A protein surface that mixes basic side chains with aromatic ones poses a double problem: a partner must satisfy charged groups that are costly to take out of water while also fitting against the rings between them. The target here, a DUF2218 domain-containing protein from Tessaracoccus, offered such a surface to a nanobody. No binding was measured; all structures and effects described came from structure prediction.

Target sequence: MNLGDPNSLSSVASVTTERPGRYGKQLVSHMSRRWGGDWSADTESGWIQLGETGRAEITAETDTLVMQVFAPDAETITRLEGAVGRHLVRFGAKDELTVAWTRDDDIPGTQQRWDDPEPEHDREHRPGGPSVS

Starting nanobody: QVQLQESGGGLVQPGGSLRLSCAASGLTLSNVIMSWYRQAPGKERELVATTISDFGITQYADSVKGRFTISRDNAKNTVSLQMNSLKPEDTAVYYCNLERFVDLDAIEYWGQGTQVTVSS

Folding the sequences together gives this model.
């Protein structure tokens, strides 16, 4: 992985939490199984390969989980923000986590929240199935 | 209870196509990592395709790139694997796998498998 590639875009989120190491380890361990990645307990940090061209770097700091994503273009960086952020807020729903991304280009970063609504056809009330909403 | 049921397997000639489907009950597909695995006789189970479909983050094993496509139909609550240009080496039992993140944990679900046989 070429960190710092001058043609690579990045986005960073700092997530306040009392358990950044717990969330970081879980996020990396489960997301990396399919594409690649690793978590180091010694540094409390890790990385995840995300698809063919994307990468995340996850670092636990005092009371903060720092997440950074890298991709070759703006559309891909936006998708990585969503994937990493949504998975984290689902892990952290009981802690009511929120994620706000800051881009290294002129495009505003996205946000994910523990209480974000599910997509309409994926909500608990579905046509022809049990409805709980 | 979450249950996964694969279908669409069968016998096909080399060069043919099959579409596998995995029907999920008790779980919505919008917040899961979706994967297909396969296991040939005497071999280890291997990852074939995986996706976080809501975000278009998808990867395939090198041996199937350009021939297989993983997709999702949220209205039918199914995940599919379109398999084109099938080869005898694709013969295996194919398993659907879903993983959901919840409450500091990740829960993994497996189907029972569907047989794909590519033979003259």
């Amino acid at each position: 992985m070429n960190l710092g590639d001058p043609n690579s875009l990045s986005s960073v989120a700092s997530v306040t939490t009392e358990r950044p190491g717990r969330y970081g380890k879980q996020l990396v361990s489960h997301m990396s199984r399919r594409w690649g990645g690793d978590w180091s307990a010694d540094t409390e940090s890790g990385w995840i390969q995300l698809g063919e061209t994307g990468r995340a770097e996850i670092t636990a700091e005092t009371d903060t989980l720092v997440m950074q994503v890298f991709a070759p273009d703006a559309e891909t960086i936006t998708r990585l923000e969503g994937a990493v952020g949504r998975h984290l807020v689902r892990f952290g729903a009981k802690d009511e986590l929120t994620v706000a991304w800051t881009r290294d280009d002129d495009i505003p970063g996205t946000q994910q929240r523990w209480d974000d609504p599910e997509p309409e056809h994926d909500r608990e009330h579905r046509p022809g199935g049990p409805s709980v909403s | 209870q979450v249950q996964l049921q694969e279908s669409g397997g069968g016998l096909v000639q080399p060069g043919g196509s099959l579409r596998l489907s995995c029907a999920a009950s008790g779980l919505t597909l919008s917040n899961v990592i979706m994967s297909w695995y396969r296991q040939a006789p005497g071999k280890e189970r291997e990852l074939v395709a995986t996706t976080i479909s809501d975000f278009g983050i998808t990867q395939y094993a090198d041996s199937v790139k350009g021939r297989f496509t993983i997709s999702r139909d949220n209205a039918k609550n199914t995940v599919s694997l379109q398999m084109n240009s099938l080869k005898p080496e694709d013969t295996a039992v194919y398993y659907c796998n879903l993983e959901r993140f919840v409450d500091l944990d990740a829960i993994e679900y497996w189907g029972q498998g569907t047989q794909v046989t590519v033979s003259s």

Residues are numbered sequentially along each chain, not by an antibody scheme. In the starting model, the nanobody's CDR1 lay against the target's Arg34, Arg86 and Glu118, CDR2 covered Trp35 and the helix around Ala83, and CDR3 reached His30, Arg33 and Phe91. Each variant was made from, and compared with, the best design so far, called the reference.

The first variant, T28D/S35N in CDR1, came out far behind in the prediction. The binder's Thr28 had only grazed the target's Glu118 and Arg126, whereas Ser35 had hydrogen-bonded to the target's Arg34. The variant could not be placed reliably, so no new contacts could be read. An acid near Glu118 or a bulkier group near Arg34 might have been responsible.

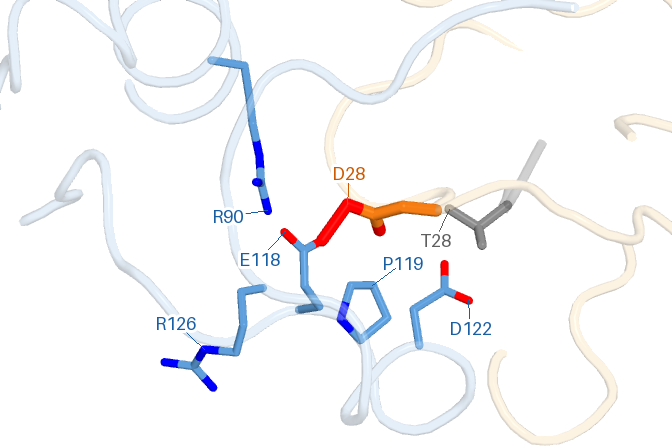
T28D near target residues Glu118 and Arg126, with the old side chain in gray, the new one in orange and the target's residues in blue. Dashes in these pictures mark polar contacts in a single prediction; a bond that most other predictions lack is treated as absent in the text.

S35H, tried alone, was disfavored by the calculation. The histidine rested against the target's Arg34 without the serine's hydrogen bond, and the nanobody shifted. Its Tyr37 came onto Arg34 while Ile33 and Thr50 lost their packing there, and contacts with the target's Trp35 were rearranged. Position 35 appeared to suit a small hydroxyl better than a larger polar group.

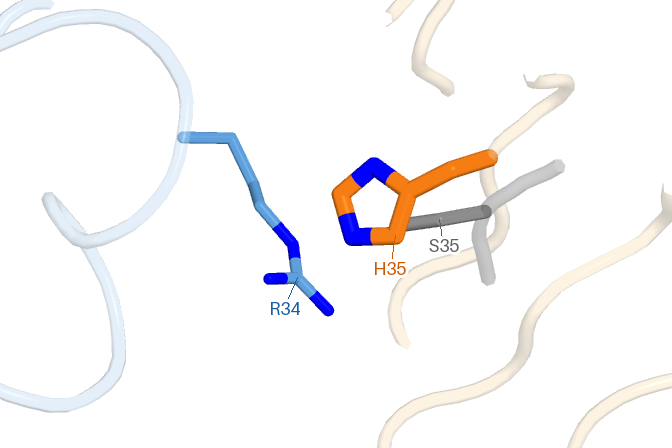
S35H beside the target's Arg34.

With R100K/L104G in CDR3, predicted affinity increased. Neither arginine nor lysine at position 100 held a steady contact. The binder's Leu104 had leaned on the target's Arg19, Arg22 and Tyr23 and hydrogen-bonded to Gln26; glycine gave these up but kept the backbone hydrogen bond to Phe91. The binder's Asp103 gained a hydrogen bond to the backbone of the target's Lys94, and Gln59 settled against the target's Gly51. Glycine may have let the loop seat more easily, although neither edit was tested alone. This variant became the reference.

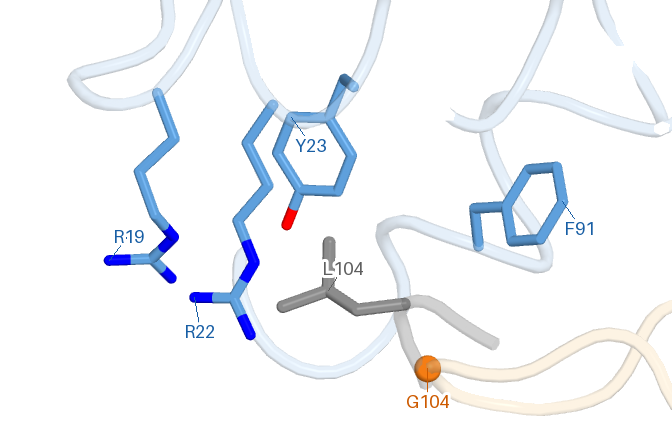
L104G with target residues Arg19, Arg22, Tyr23 and Phe91.

Predicted affinity was far lower for T50D/D54N in CDR2. The binder's Thr50 had packed against the target's Arg34 and Trp35, while Asp54 had no steady contact in the reference. No dependable binding geometry emerged for the variant. Burying a carboxylate against a tryptophan could be costly even with an arginine nearby, but the loss of charge at position 54 could not be excluded as a cause.

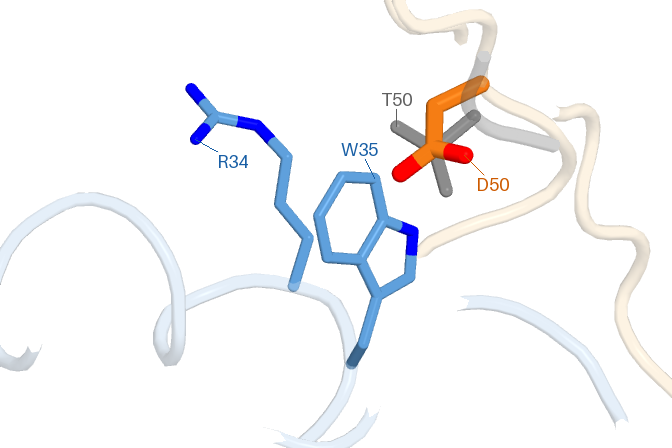
T50D beside the target's Arg34 and Trp35, with the variant laid onto the earlier design's pose.

N31D/D103P came out ahead in the prediction. In CDR1, Asn31 had hydrogen-bonded to the target's Arg86 and touched Arg90; aspartate formed salt bridges with both, although it also lay near the like charge of Glu118. In CDR3, Pro103 kept the packing against the target's Ala93 and Lys94 but lost the hydrogen bond to the Lys94 backbone. Charge pairing and a stiffer loop were both plausible contributors. Both edits were carried forward.

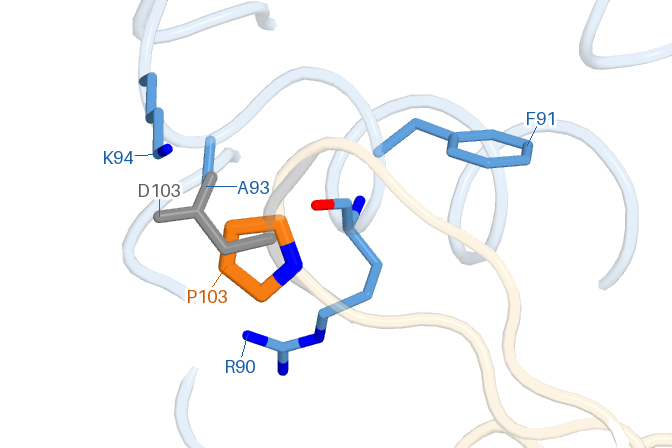
D103P with target residues Arg90, Phe91, Ala93 and Lys94.

The calculation favored S53V in CDR2. Neither serine nor valine touched the target steadily, so local contacts did not explain the gain. Elsewhere, the binder's Thr28 gained a hydrogen bond to the target's Glu118, Ser30 packed against that glutamate, and framework Arg72 met the target's His121, while Glu99 lost its packing on Arg34. The branched valine may have acted through the shape of its loop. It was kept in the new reference.

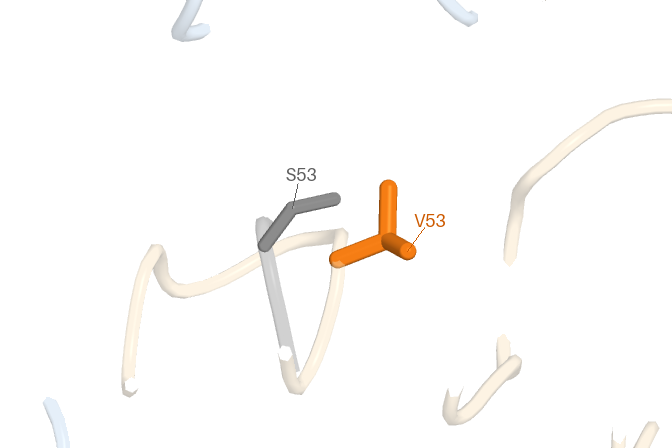
S53V, with no target residue close enough to be drawn.

T28Y/F101N lowered predicted affinity. Tyr28 exchanged the threonine's hydrogen bond to the target's Glu118 for packing on His121, and the binder's Ser30 also lost hold of Glu118. In CDR3, Phe101 had nestled among the target's His30, Met31, His87, Arg90 and Phe91; asparagine reached only His30 and Phe91. A small amide presumably filled this largely aromatic pocket poorly, though the loss could have arisen at either site.

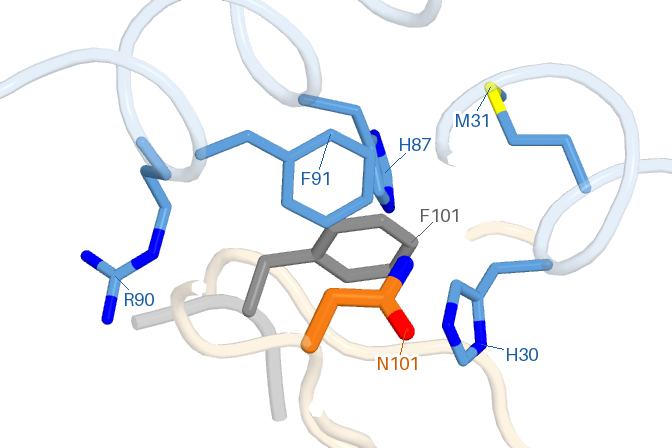
F101N among target residues His30, Met31, His87, Arg90 and Phe91.

V53N/I57Y, both in CDR2, was strongly disfavored by the calculation. Asn53 just brushed the target's His87. The binder's Ile57 had packed against the target's Arg79 and Leu80; tyrosine kept Leu80, reached Leu50 and Gly51, and hydrogen-bonded to the Leu50 backbone. Meanwhile the binder's Arg72 left the target's His121 and Phe101 left Arg90. These changes hardly accounted for so large a drop, which might have reflected the removal of valine, the bulk of tyrosine, or both.

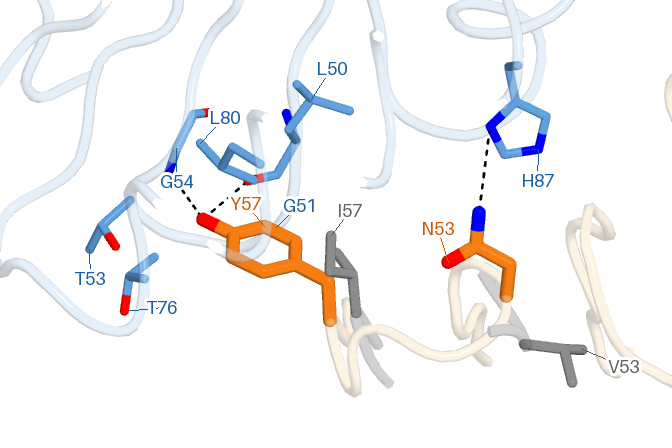
I57Y and V53N with target residues Leu50, Gly51, Leu80 and His87.

I33S/I52L came out behind in the prediction. In CDR1, Ile33 had packed against the target's Arg34, which serine scarcely reached. In CDR2, Leu52 lay against the target's Trp35 and His87, where isoleucine had met Ala83. The binder's Glu108 gained a salt bridge to Arg34, but Leu47 and Thr50 lost interactions with Trp35, and Thr28 lost its bond to Glu118. The added ion pair apparently did not make up for the disturbed fit.

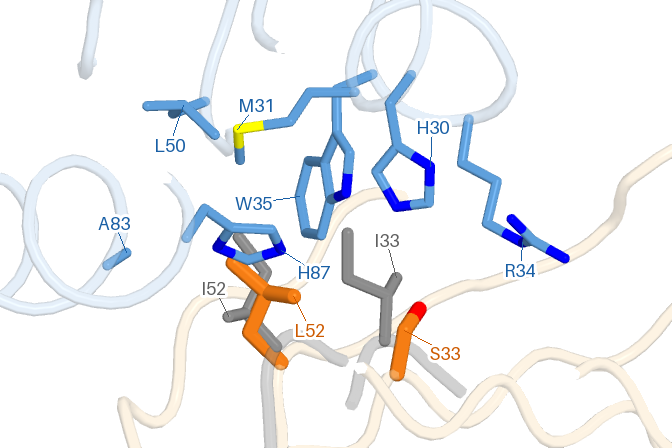
I52L and I33S with target residues Arg34, Trp35, Ala83 and His87.

A106F in CDR3 left predicted affinity essentially unchanged. Alanine had touched the target's His30, and phenylalanine extended the contact to Gln26 and Phe91. There was evidently room for a ring, but the extra surface brought no clear benefit, and the reference kept Ala106.

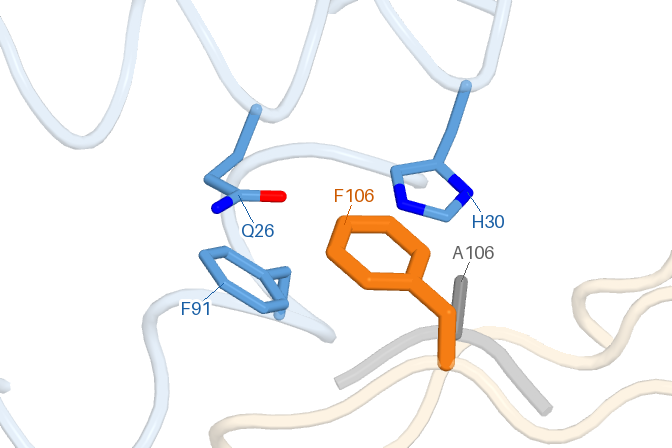
A106F with target residues Gln26, His30 and Phe91.

For I52L/K100P, predicted affinity decreased. Leu52 only skimmed the target's Met31, Ala83 and His87, in place of isoleucine's packing on Ala83. Proline at position 100 removed a marginal contact with the target's Glu118. The binder's Thr28 also lost its bond to Glu118, and Ile33 came off Arg34. Both variants containing Leu52 had fallen behind, suggesting that isoleucine's branching mattered, but each carried another edit, and proline could have distorted CDR3.

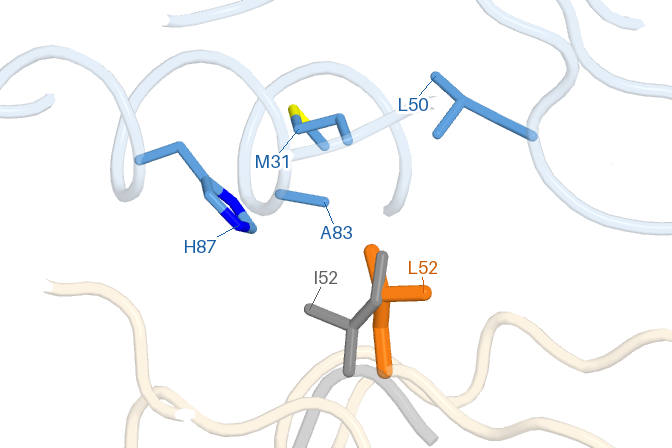
I52L with target residues Met31, Ala83 and His87.

V102R/D105G in CDR3 came out level with the reference in the prediction. The binder's Arg102, like valine, only grazed the target's Arg90 and Phe91, and position 105 stayed at the margin of Phe91. The binder's Phe101 lost its contact with Arg90. Tolerance of so large a change in charge suggested that these side chains mostly faced solvent. Neither edit was retained.

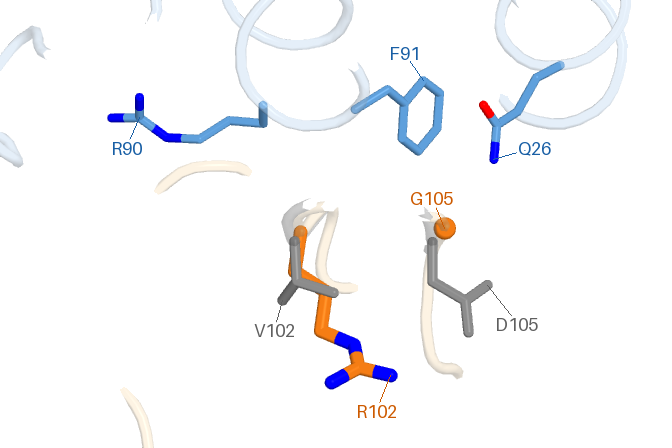
V102R and D105G near target residues Gln26, Arg90 and Phe91.

The calculation disfavored I33L/F101Y. The binder's Leu33 still packed against the target's Arg34, but Tyr101 kept only His87 and Phe91, losing His30, Met31 and Arg90. The binder's Arg72 also left the target's His121. Together with the asparagine variant, this hinted that the pocket preferred an unsubstituted, nonpolar ring, although position 101 was never edited alone.

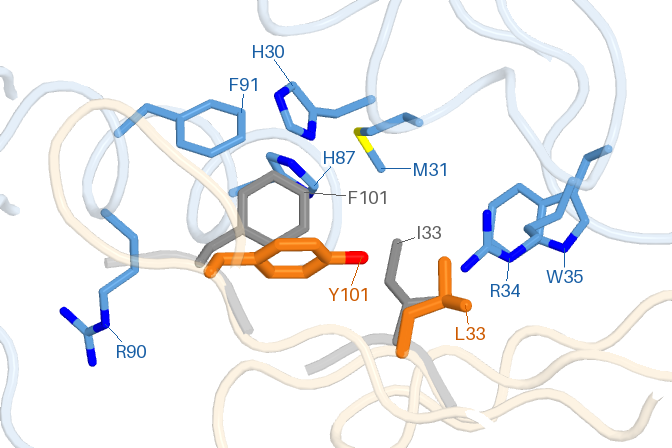
F101Y and I33L with target residues His30, Met31, Arg34, His87 and Phe91.

V102T/D105G made no appreciable difference to predicted affinity. The binder's Thr102 and Gly105 remained on the fringe, near the target's Phe91, like the residues they replaced. Hydrogen bonds from the binder's Asn97 to Arg34 and from Gly104 to Phe91 disappeared without evident cost. The reference stood.

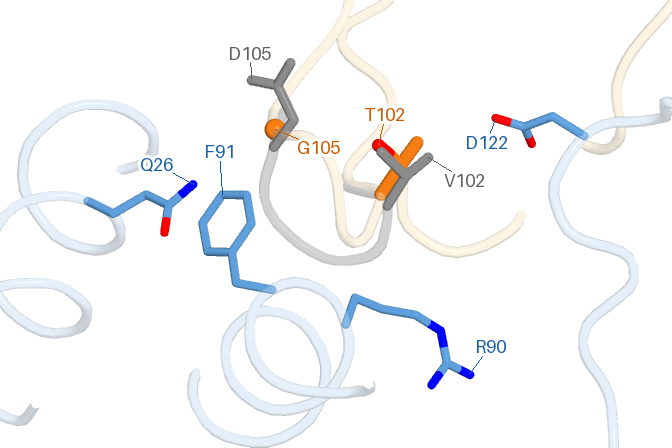
V102T and D105G near target residues Gln26, Arg90 and Phe91.

D31W/F55Y was neither favored nor disfavored by the calculation. The binder's Trp31 gave up the salt bridges to the target's Arg86 and Arg90 but packed against both, and against Glu118. In CDR2, Tyr55 kept phenylalanine's contacts with the target's Gly82, Ala83 and Arg86, adding Arg79 and a hydrogen bond to the Gly82 backbone. New packing may have offset the lost ion pairs. The edits were not kept.

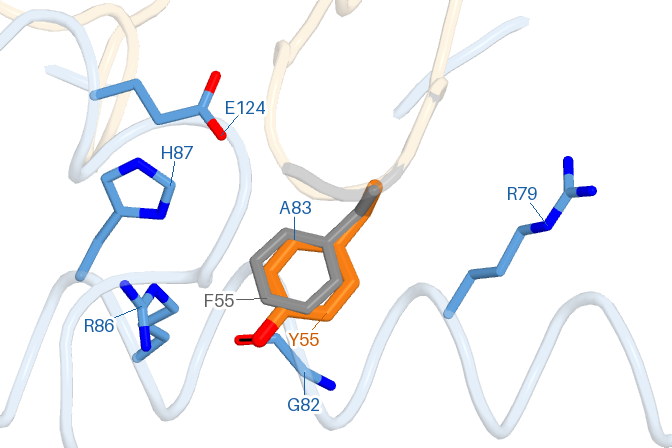
F55Y with target residues Arg79, Gly82, Ala83 and Arg86.

The best design overall therefore carried N31D/S53V/R100K/D103P/L104G. It came out far ahead of the starting nanobody in the prediction, with a confidently modelled interface.

Final nanobody: QVQLQESGGGLVQPGGSLRLSCAASGLTLSDVIMSWYRQAPGKERELVATTIVDFGITQYADSVKGRFTISRDNAKNTVSLQMNSLKPEDTAVYYCNLEKFVPGDAIEYWGQGTQVTVSS

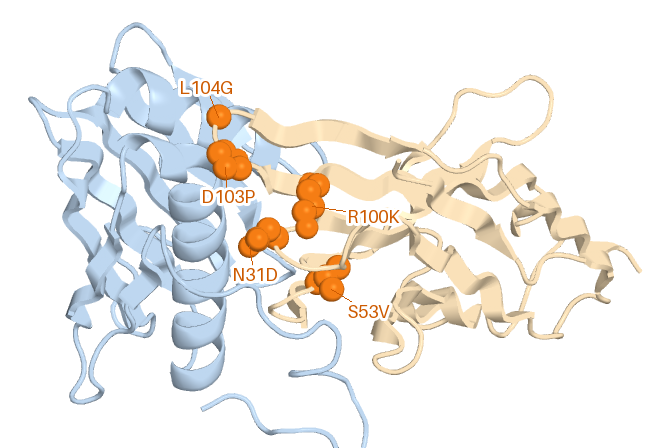
The whole final complex, with the target in pale blue, the binder in pale orange and the side chains that differ from the start as orange spheres.

For this target, the predictions favored a close fit around Arg34 and Trp35, supplied by a small hydroxyl at binder position 35 and by Ile33, Leu47 and Thr50. They favored phenylalanine at 101 for the pocket between the target's His30 and Phe91, and isoleucines at 52 and 57 against the helix bearing Leu80 and Ala83, where an aromatic residue at 55 also lay. Acidic side chains met the target's arginines: Glu99, never varied, paired with Arg33 and Arg34, and Asp31 with Arg86 and Arg90, though tryptophan at 31 was tolerated alongside Tyr55. The binder's Thr28 and Ser30 offered hydroxyls to the target's Glu118. Val53, and Pro103 with Gly104, were favored, perhaps for loop shape, while positions 102, 105 and 106 were permissive. The calculations argued against enlarging position 35 and, on the weaker evidence of paired edits, against an acid at 28 or 50, a polar group at 101, tyrosine at 57, and even conservative replacement of the isoleucines at 33 and 52.